The target here is a DUF4398 domain-containing protein from Pseudomonadota, and the sequence shown may be a single domain of it. Everything that follows is computational: the structures were modelled, and the outcome of each substitution was predicted by computer from the modelled interface, not measured by experiment. Whether any of these designs really binds is unknown.

Target sequence: MSLDYRKECMMNPDVNGTPTYELAETGKHDLASMLACCAAEADSYWRQAEGERQCAAPYYFERAAILLRKAKDYSGEIDICERWKAIANDYKRQPMVKARQAALVHKGPRAEAILARLKKAKELVRKEKVARVKQAR

The binder is a nanobody, a single antibody domain that reaches its target mostly through three loops, CDR1, CDR2 and CDR3. Residues in both chains are numbered sequentially along the sequences shown.

Starting nanobody sequence: QVQLQESGGGLVQAGGSLRLSCAASGSISSIYETGWYRQAPGKEREFVAAINVFDDINYADSVKGRFTISRDNAKNTVYLQMNSLKPEDTAVYYCAVRRYSSIKFRYWGQGTQVTVSS

Backbone model:
Amino acid sequence: MSLDYRKECMMNPDVNGTPTYELAETGKHDLASMLACCAAEADSYWRQAEGERQCAAPYYFERAAILLRKAKDYSGEIDICERWKAIANDYKRQPMVKARQAALVHKGPRAEAILARLKKAKELVRKEKVARVKQAR
Amino acid sequence: QVQLQESGGGLVQAGGSLRLSCAASGSISSIYETGWYRQAPGKEREFVAAINVFDDINYADSVKGRFTISRDNAKNTVYLQMNSLKPEDTAVYYCAVRRYSSIKFRYWGQGTQVTVSS
């Protein structure tokens, strides 16, 4: 019991003591806030012991990606979507996920939407490069 | 502390439907995610469906398209609508919650029996 309590306490994602879900209530339209939440979620995920990891929440990664797209920062959008992809790929290999004993967070609609968004962002970077080459002529 | 009460189980013919309910009470304000799990005799408990506060919904592959999870925040209740039931869905169904402070489902209901006859 006590070991589980310590793991649980150490794994609560927060930004300077404020839980990520609280930051989302007031800051879901603020890029800096959503990026900070992504960092906290990723840090919490990777600090868990290999083979015992619970998934990060995809919500913050999608929010940050949406805001980066609105700012036309497609390289930033790629970066944040790839951070989620790395987590999802690791999570699907966890023993409890393979044993069908844990939620399939990596296969949920929001998780898959982030991967689709990554593909589109890569296309937009390519189109932006082509447009710059044409203008320079 | 969180207390969970499942209801809605029973005996049903194959192809039928049931709706399970999981009513939460106690310290419910910090519930992050509610999940449904099931355990058939002689088998490991397995994941069925989950819903979190952001309405991220996840289903086991074996129930996608047949089962629907939903939440009524006014009643602090999560539902599992089970349609097109098969004999292999026969199990004790448990609801479980985890809080923001925990990565593990620490609060479990007592379970409700679902039996699907062929």

The modelled site on the target mixes helices and loops. It offers an aromatic patch (Y21, Y59, Y60), basic residues (R100, K107, R110), acidic ones (E8, E25, E41) and a loop around N12 and P13. In the starting pose, the binder's CDR2 lay across the aromatic patch and reached R110, while its CDR3 ran toward Y21, E8 and Q54. Each trial below changed the best design so far, called the reference.

## Trial 1: F54E

F54E, in CDR2, was strongly disfavored by the calculation, and the reference stayed as it was. The binder's F54 had packed against the target's Y21, Y59 and Y60, and its backbone had hydrogen-bonded to R110. With E54, the model did not settle on a dependable placement, so no new contacts could be read. The likely reason is that a charged side chain was a poor replacement for an aromatic one among three tyrosines.

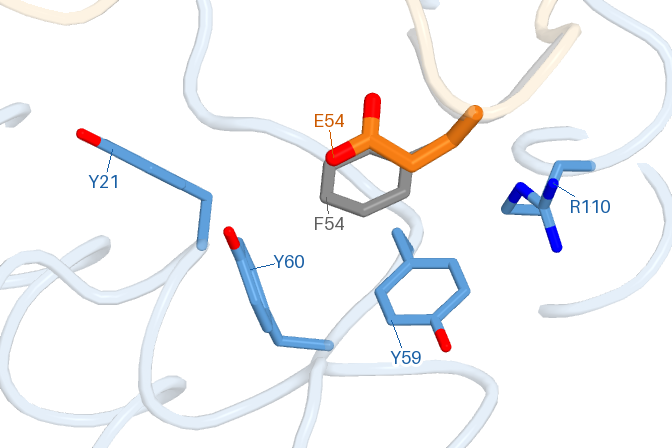
F54E laid onto the earlier design's pose, with the old side chain in gray, the new one in orange and the target's Y21, Y59, Y60 and R110 in blue. These views use one predicted model apiece and draw its polar contacts as dashes; the discussion ignores those that don't recur across predictions.

## Trial 2: N58E

N58E, at the far end of CDR2, made predicted binding much weaker, and the reference was kept. N58 had packed on the target's L104. The glutamate variant gave no pose that could be trusted. Perhaps a full negative charge suited this leucine contact less well than a neutral polar side chain did.

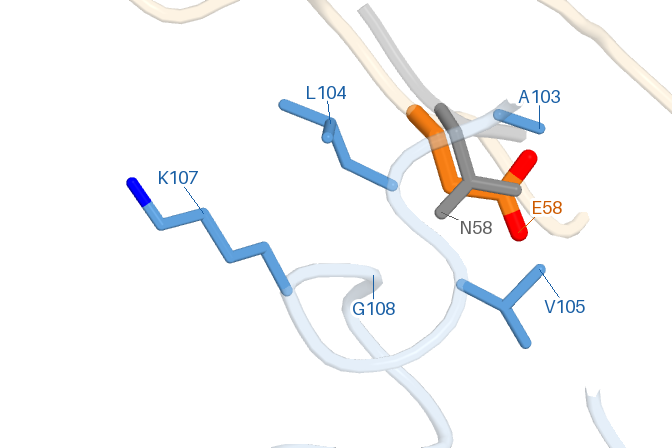
N58E beside the target's A103, L104, V105, K107 and G108.

## Trial 3: Y32I + D56W + N58D

This trial combined Y32I in CDR1 with D56W and N58D in CDR2. The predicted effect was strongly negative, and the reference did not change. Before the change, Y32 only grazed the target's A57, D56 packed on R110 and formed a salt bridge with it, and N58 packed on L104. Afterwards the model was too uncertain to show what replaced them. Losing the negative charge opposite R110 probably hurt, but three substitutions moved together and the blame cannot be divided.

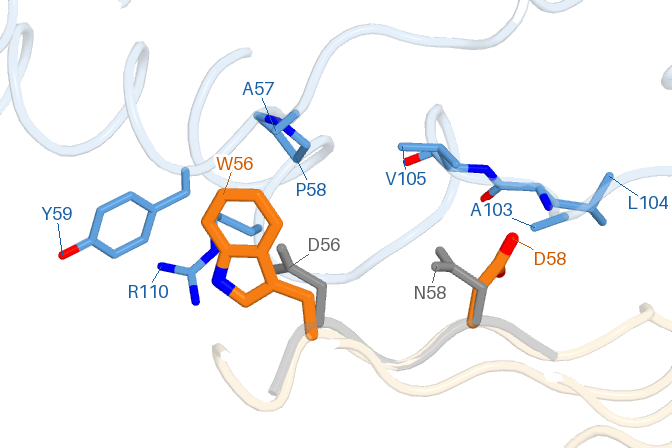
D56W and N58D laid onto the earlier design's pose, near the target's A57, P58, Y59, A103, L104, V105 and R110.

## Trial 4: I57T + R98I

I57T in CDR2 was paired with R98I at the start of CDR3. The calculation favored the pair by a wide margin, and it became the new reference. Neither residue explained this directly: position 57 brushed the target's G108 and P109 before and after, and position 98 had no steady contact either way. The changes appeared nearby. The N58 side chain gained a hydrogen bond to the backbone of L104, and F47, a framework residue, picked up L104 while losing Q101. The contacts do not show which substitution mattered.

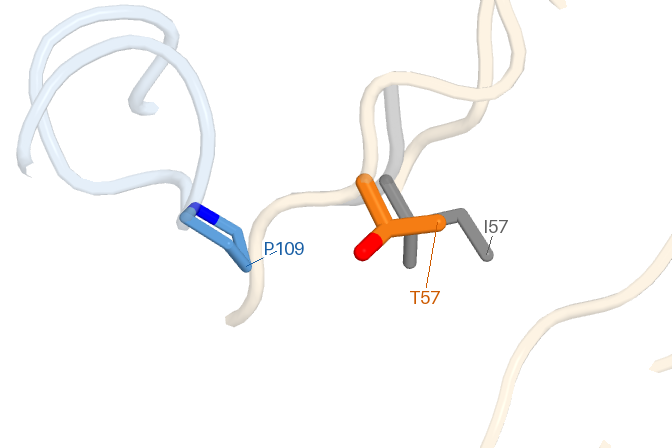
I57T beside the target's P109.

## Trial 5: S102N

S102N, in the middle of CDR3, was heavily disfavored, so the reference carried on unchanged. S102 had no steady contact with the target at this stage, and N102 managed only a glancing one with M10. Elsewhere, F47 regained Q101, but N58 lost its hydrogen bond to the backbone of L104. The larger side chain may have disturbed the fit at a distance, though the contacts explain the size of the drop only in part.

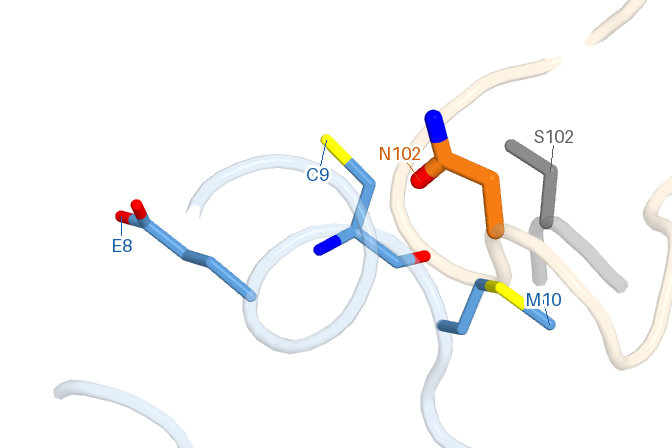
S102N near the target's E8, C9 and M10.

## Trial 6: K104R

K104R, late in CDR3, gave much weaker predicted binding, and the reference held. K104 had just grazed the target's Q54. R104 did more on paper, packing on P13 and hydrogen-bonding to S44, but the whole pose shifted and N58 again lost its bond to the L104 backbone. Since the charge was the same, the arginine's greater bulk is the likelier culprit. New local contacts did not guarantee a better predicted interface.

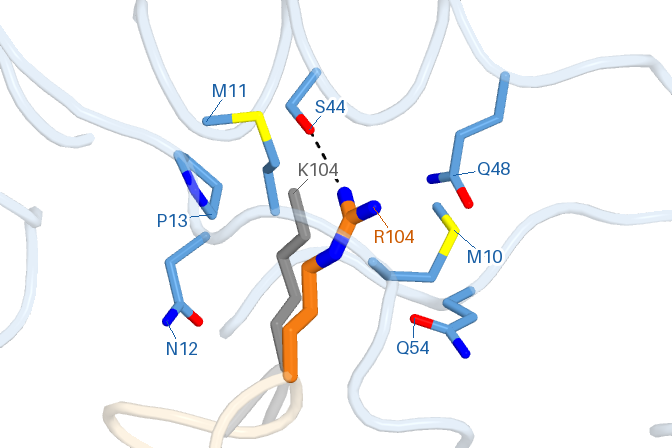
K104R, with the old binder laid onto the new pose, near the target's M10, M11, N12, P13, S44, Q48 and Q54.

## Trial 7: Y32F + S102N

Y32F in CDR1 was tested together with S102N in CDR3. Predicted binding was weaker, and the pair was not carried forward. Position 32 still only grazed the target's A57, and position 102 still had no steady contact. The listed contacts therefore do not explain the result. S102N had already been disfavored alone, which makes it the natural suspect, but this trial did not separate the two.

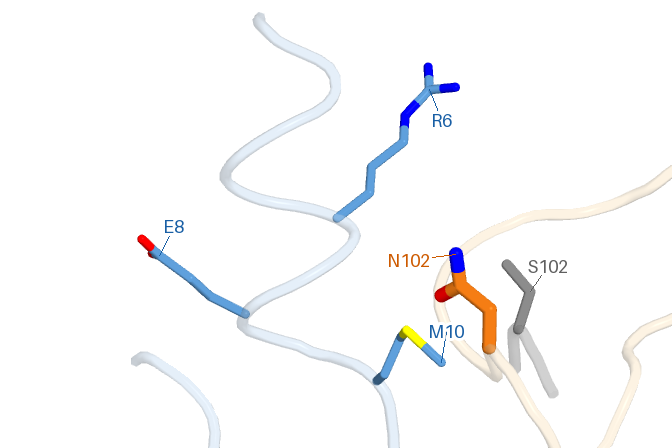
S102N near the target's R6, E8 and M10.

## Trial 8: R99L

R99L, early in CDR3, was disfavored by a large margin, leaving the reference in place. Neither R99 nor L99 held a steady contact with the target. Nearby, I103 gained packing on M11, while N58 lost its hydrogen bond to the backbone of L104. Removing a positive charge from a site with several glutamates may also have counted against it, but the contacts alone do not settle the matter.

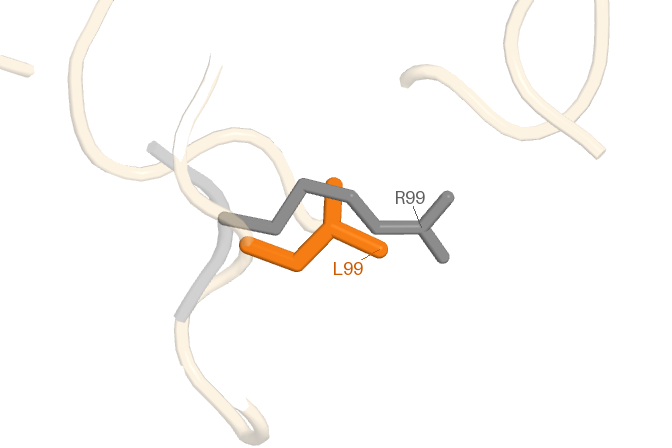
R99L, with no target residue close enough to be drawn.

## Trial 9: D56L + Y100W

D56L in CDR2 was combined with Y100W in CDR3. The predicted effect was strongly negative, and the reference remained. D56 had paired with the target's R110, and Y100 had packed on Y21. The variant's placement was too uncertain to read. Leucine could not replace the charge facing R110, which may be part of the reason, but the effect of Y100W cannot be told apart from it.

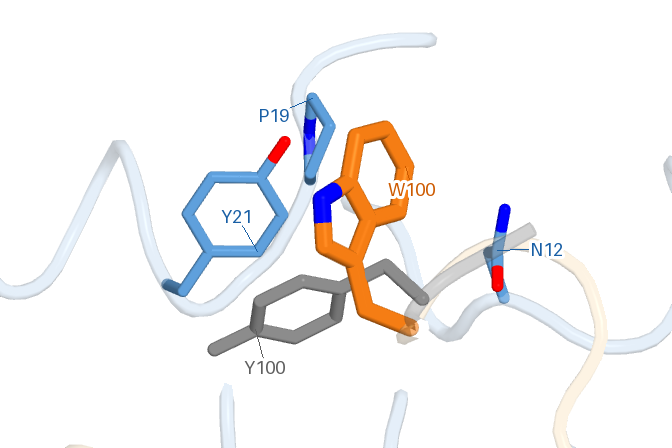
Y100W laid onto the earlier design's pose, near the target's N12, P19 and Y21.

## Trial 10: A50S + D56T

A50S and D56T, both in CDR2, were strongly disfavored together, and neither was kept. A50 had lightly touched the target's A103, while D56 had held its salt bridge to R110. Once more, no reliable pose emerged. Threonine is polar but uncharged, so it could not restore the charge pairing; that is a reasonable inference, though not an isolated test.

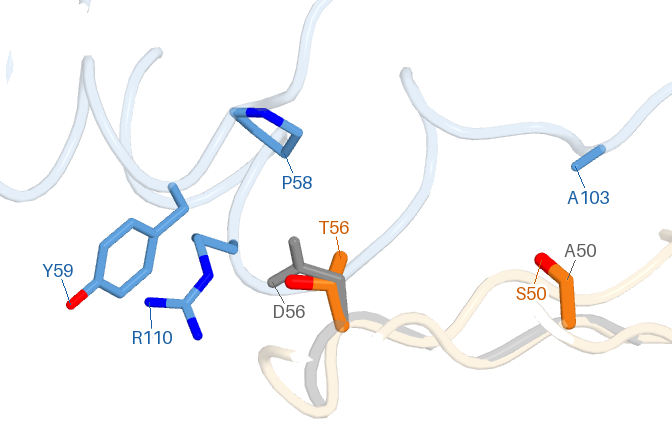
D56T and A50S laid onto the earlier design's pose, near the target's P58, Y59, A103 and R110.

## Trial 11: V53R

V53R, in CDR2, was favored by the calculation and became the new reference. V53 had no steady contact with the target, whereas R53 packed on Y21. F47 also regained its packing on Q101. A long, positively charged side chain can sit well against an aromatic ring, which probably helped here.

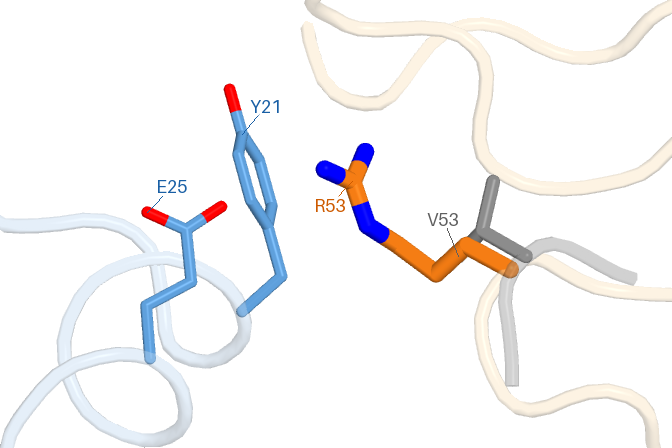
V53R beside the target's Y21 and E25.

## Trial 12: Y32F + I98S + Y100S

Three substitutions came together: Y32F in CDR1, and I98S and Y100S in CDR3. Predicted binding was stronger, and all three were carried forward. F32 kept A57 and added packing on the target's Y21. Position 98 stayed without steady contact. Y100 had packed on N12, P13, P19 and Y21, with a hydrogen bond from its own backbone to N12 and one from its side chain to the backbone of P13; S100 kept only N12, by packing and a hydrogen bond. The pose shifted, S101 gained a hydrogen bond to E41 and packing on A56, and K104 packed on Q54, while F47 lost Q101. The smaller serine may have let the loop resettle, but the gain belongs to the set.

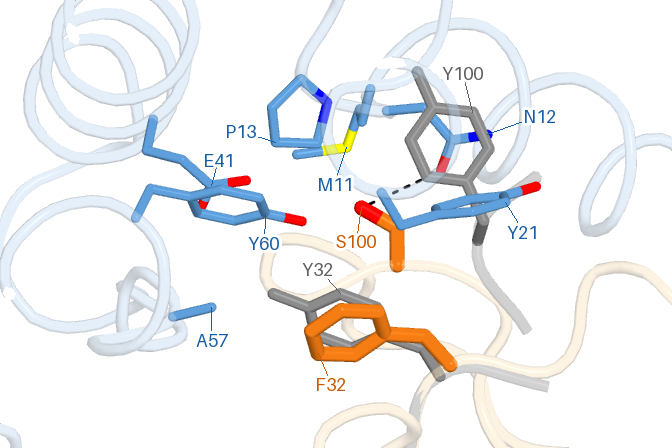
Y100S and Y32F near the target's M11, N12, P13, Y21, E41, A57 and Y60.

## Trial 13: D56G + S101G + S102T

D56G in CDR2 was joined by S101G and S102T in CDR3. The calculation strongly disfavored the combination, and the reference stood. Three polar links were at stake: D56 with the target's R110, S101 with E41, and S102 with S44. No dependable pose was found for the variant. Glycine has no side chain to offer in place of the first two, a likely handicap, although the three effects were not separated.

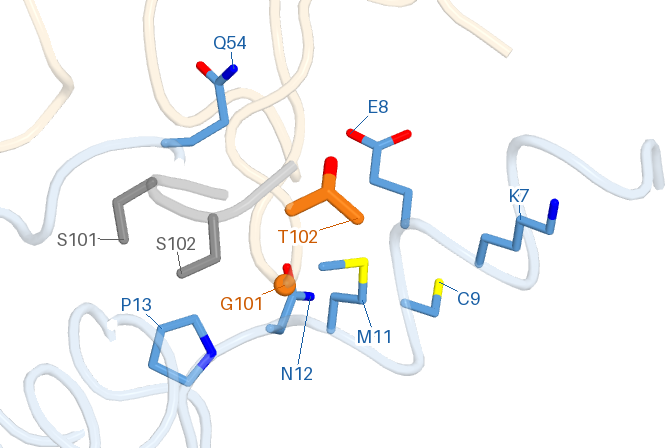
S101G and S102T laid onto the earlier design's pose, near the target's K7, E8, C9, M11, N12, P13 and Q54.

## Trial 14: S101Y + K104S

S101Y and K104S, both in CDR3, weakened predicted binding, and the reference was retained. Y101 packed more widely, on the target's C55, A56, A57 and V105, but the hydrogen bond to E41 was gone. S104 only brushed Q54, where K104 had packed on both E52 and Q54. S100 also lost its bond to N12. Extra packing apparently did not repay the lost polar contacts, though either substitution could be the main cause.

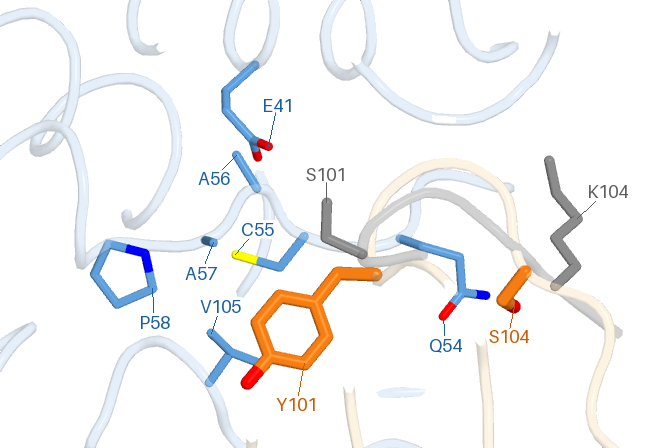
S101Y and K104S near the target's E41, Q54, C55, A56, A57, P58 and V105.

## Trial 15: I28T + I103Y

I28T in CDR1 and I103Y in CDR3 left predicted binding essentially unchanged, so the reference was not replaced. Position 28 had no steady contact in either version. I103 had packed on the target's E8 and M11; Y103 kept E8 and lost M11. The M11 contact may therefore have been worth little, unless the two substitutions offset each other.

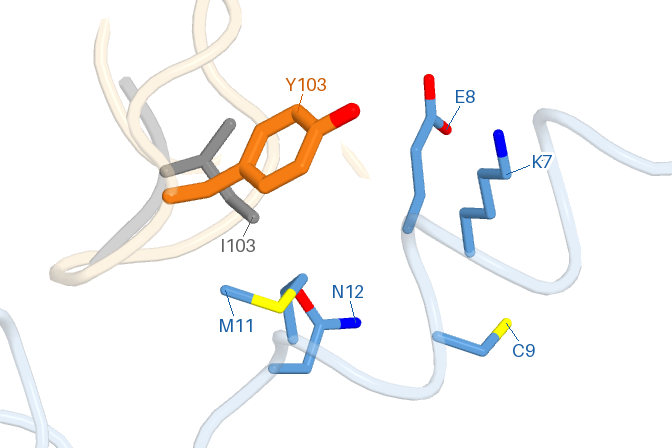
I103Y near the target's K7, E8, C9, M11 and N12.

## Trial 16: F32Y

F32Y, which returned CDR1 to its original tyrosine, was disfavored, and F32 stayed in the reference. F32 had packed on the target's Y21 and A57, while Y32 kept only A57. R106 also lost a hydrogen bond to Q54. The less polar phenylalanine seems the better match for this spot, and here the substitution was tested alone.

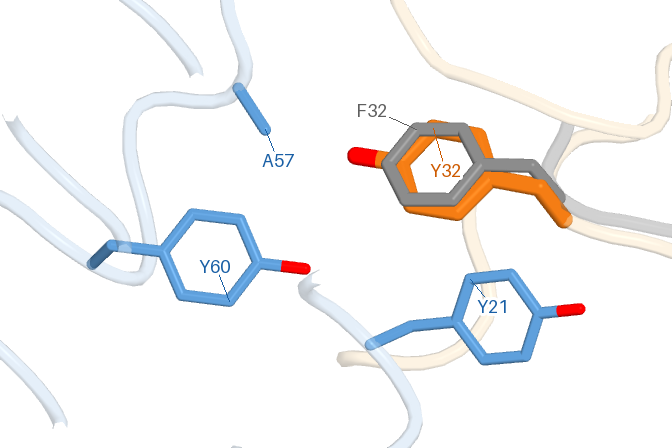
F32Y near the target's Y21, A57 and Y60.

## Trial 17: Y107M

Y107M, at the end of CDR3, had a roughly neutral predicted effect, and the reference was kept. Y107 had barely reached the target's E8, and M107 held no steady contact. Three neighboring contacts also vanished: S100 with N12 and R106 with Q54, both hydrogen bonds, and the packing of S101 on A56. Why their loss cost so little is not clear from the contacts.

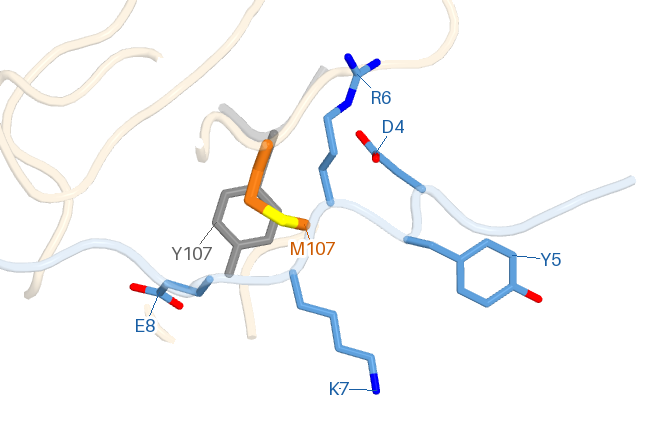
Y107M near the target's D4, Y5, R6, K7 and E8.

## Trial 18: F54L

F54L, in CDR2, made no real difference to predicted binding, and the reference kept its phenylalanine. F54 had packed on the target's Y21, A24, Y59 and Y60, with a backbone hydrogen bond to R110. L54 kept only Y59 and Y60, and contacts made by S101, I103 and K104 thinned out as well. Leucine is still greasy, which may be why it was tolerated where glutamate was not.

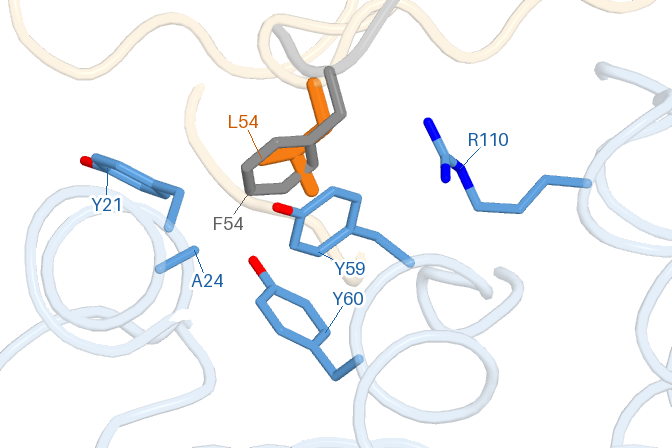
F54L near the target's Y21, A24, Y59, Y60 and R110.

## The design that came out on top

The best design carried Y32F, V53R, I57T, R98S and Y100S, and its predicted binding was far stronger than that of the start.

Final nanobody sequence: QVQLQESGGGLVQAGGSLRLSCAASGSISSIFETGWYRQAPGKEREFVAAINRFDDTNYADSVKGRFTISRDNAKNTVYLQMNSLKPEDTAVYYCAVSRSSSIKFRYWGQGTQVTVSS

In its modelled interface, which was confidently placed, R53 packed on the target's Y21 and also formed a salt bridge with E25. R99 now packed on Y5 and E8.

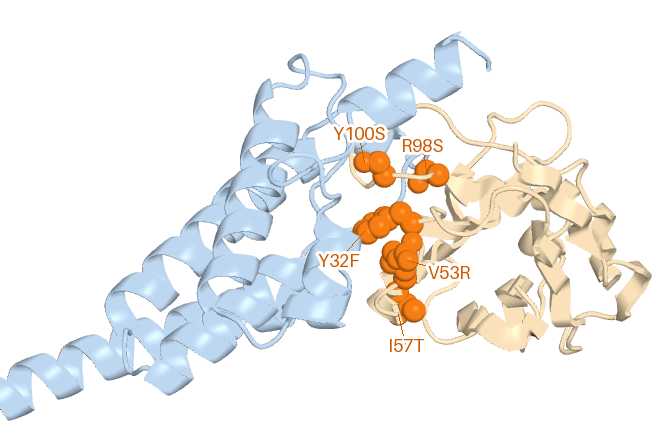
The whole final complex, with the target in pale blue, the binder in pale orange and the side chains that differ from the start as orange spheres.

## What this target wants from a binder

The predictions favor a CDR2 that does much of the anchoring. Position 54 wants a greasy side chain against Y59 and Y60: phenylalanine and leucine came out about alike, and glutamate was strongly disfavored. Position 53 favored arginine, near Y21 and E25. Position 58 is best left as asparagine, which reaches the backbone of L104; glutamate fared far worse there alone, and aspartate did so within a combination. Aspartate at 56 faces R110, and every combination that removed it was strongly disfavored, although it was never changed by itself.

In CDR1, phenylalanine at 32 was preferred to tyrosine beside Y21 and A57 once the later reference was in place. In CDR3, the predictions favor keeping serine at 102, lysine at 104 and arginine at 99. Serine at 100 came in with a favorable set, so its own share is unknown, as is that of serine at 101, which was changed only alongside others. Positions 103 and 107 looked more forgiving.

What to avoid, on these predictions, is an acidic side chain at 54 or 58, the loss of the negative charge facing R110, and extra bulk at 102 or 104, even where it brings new contacts.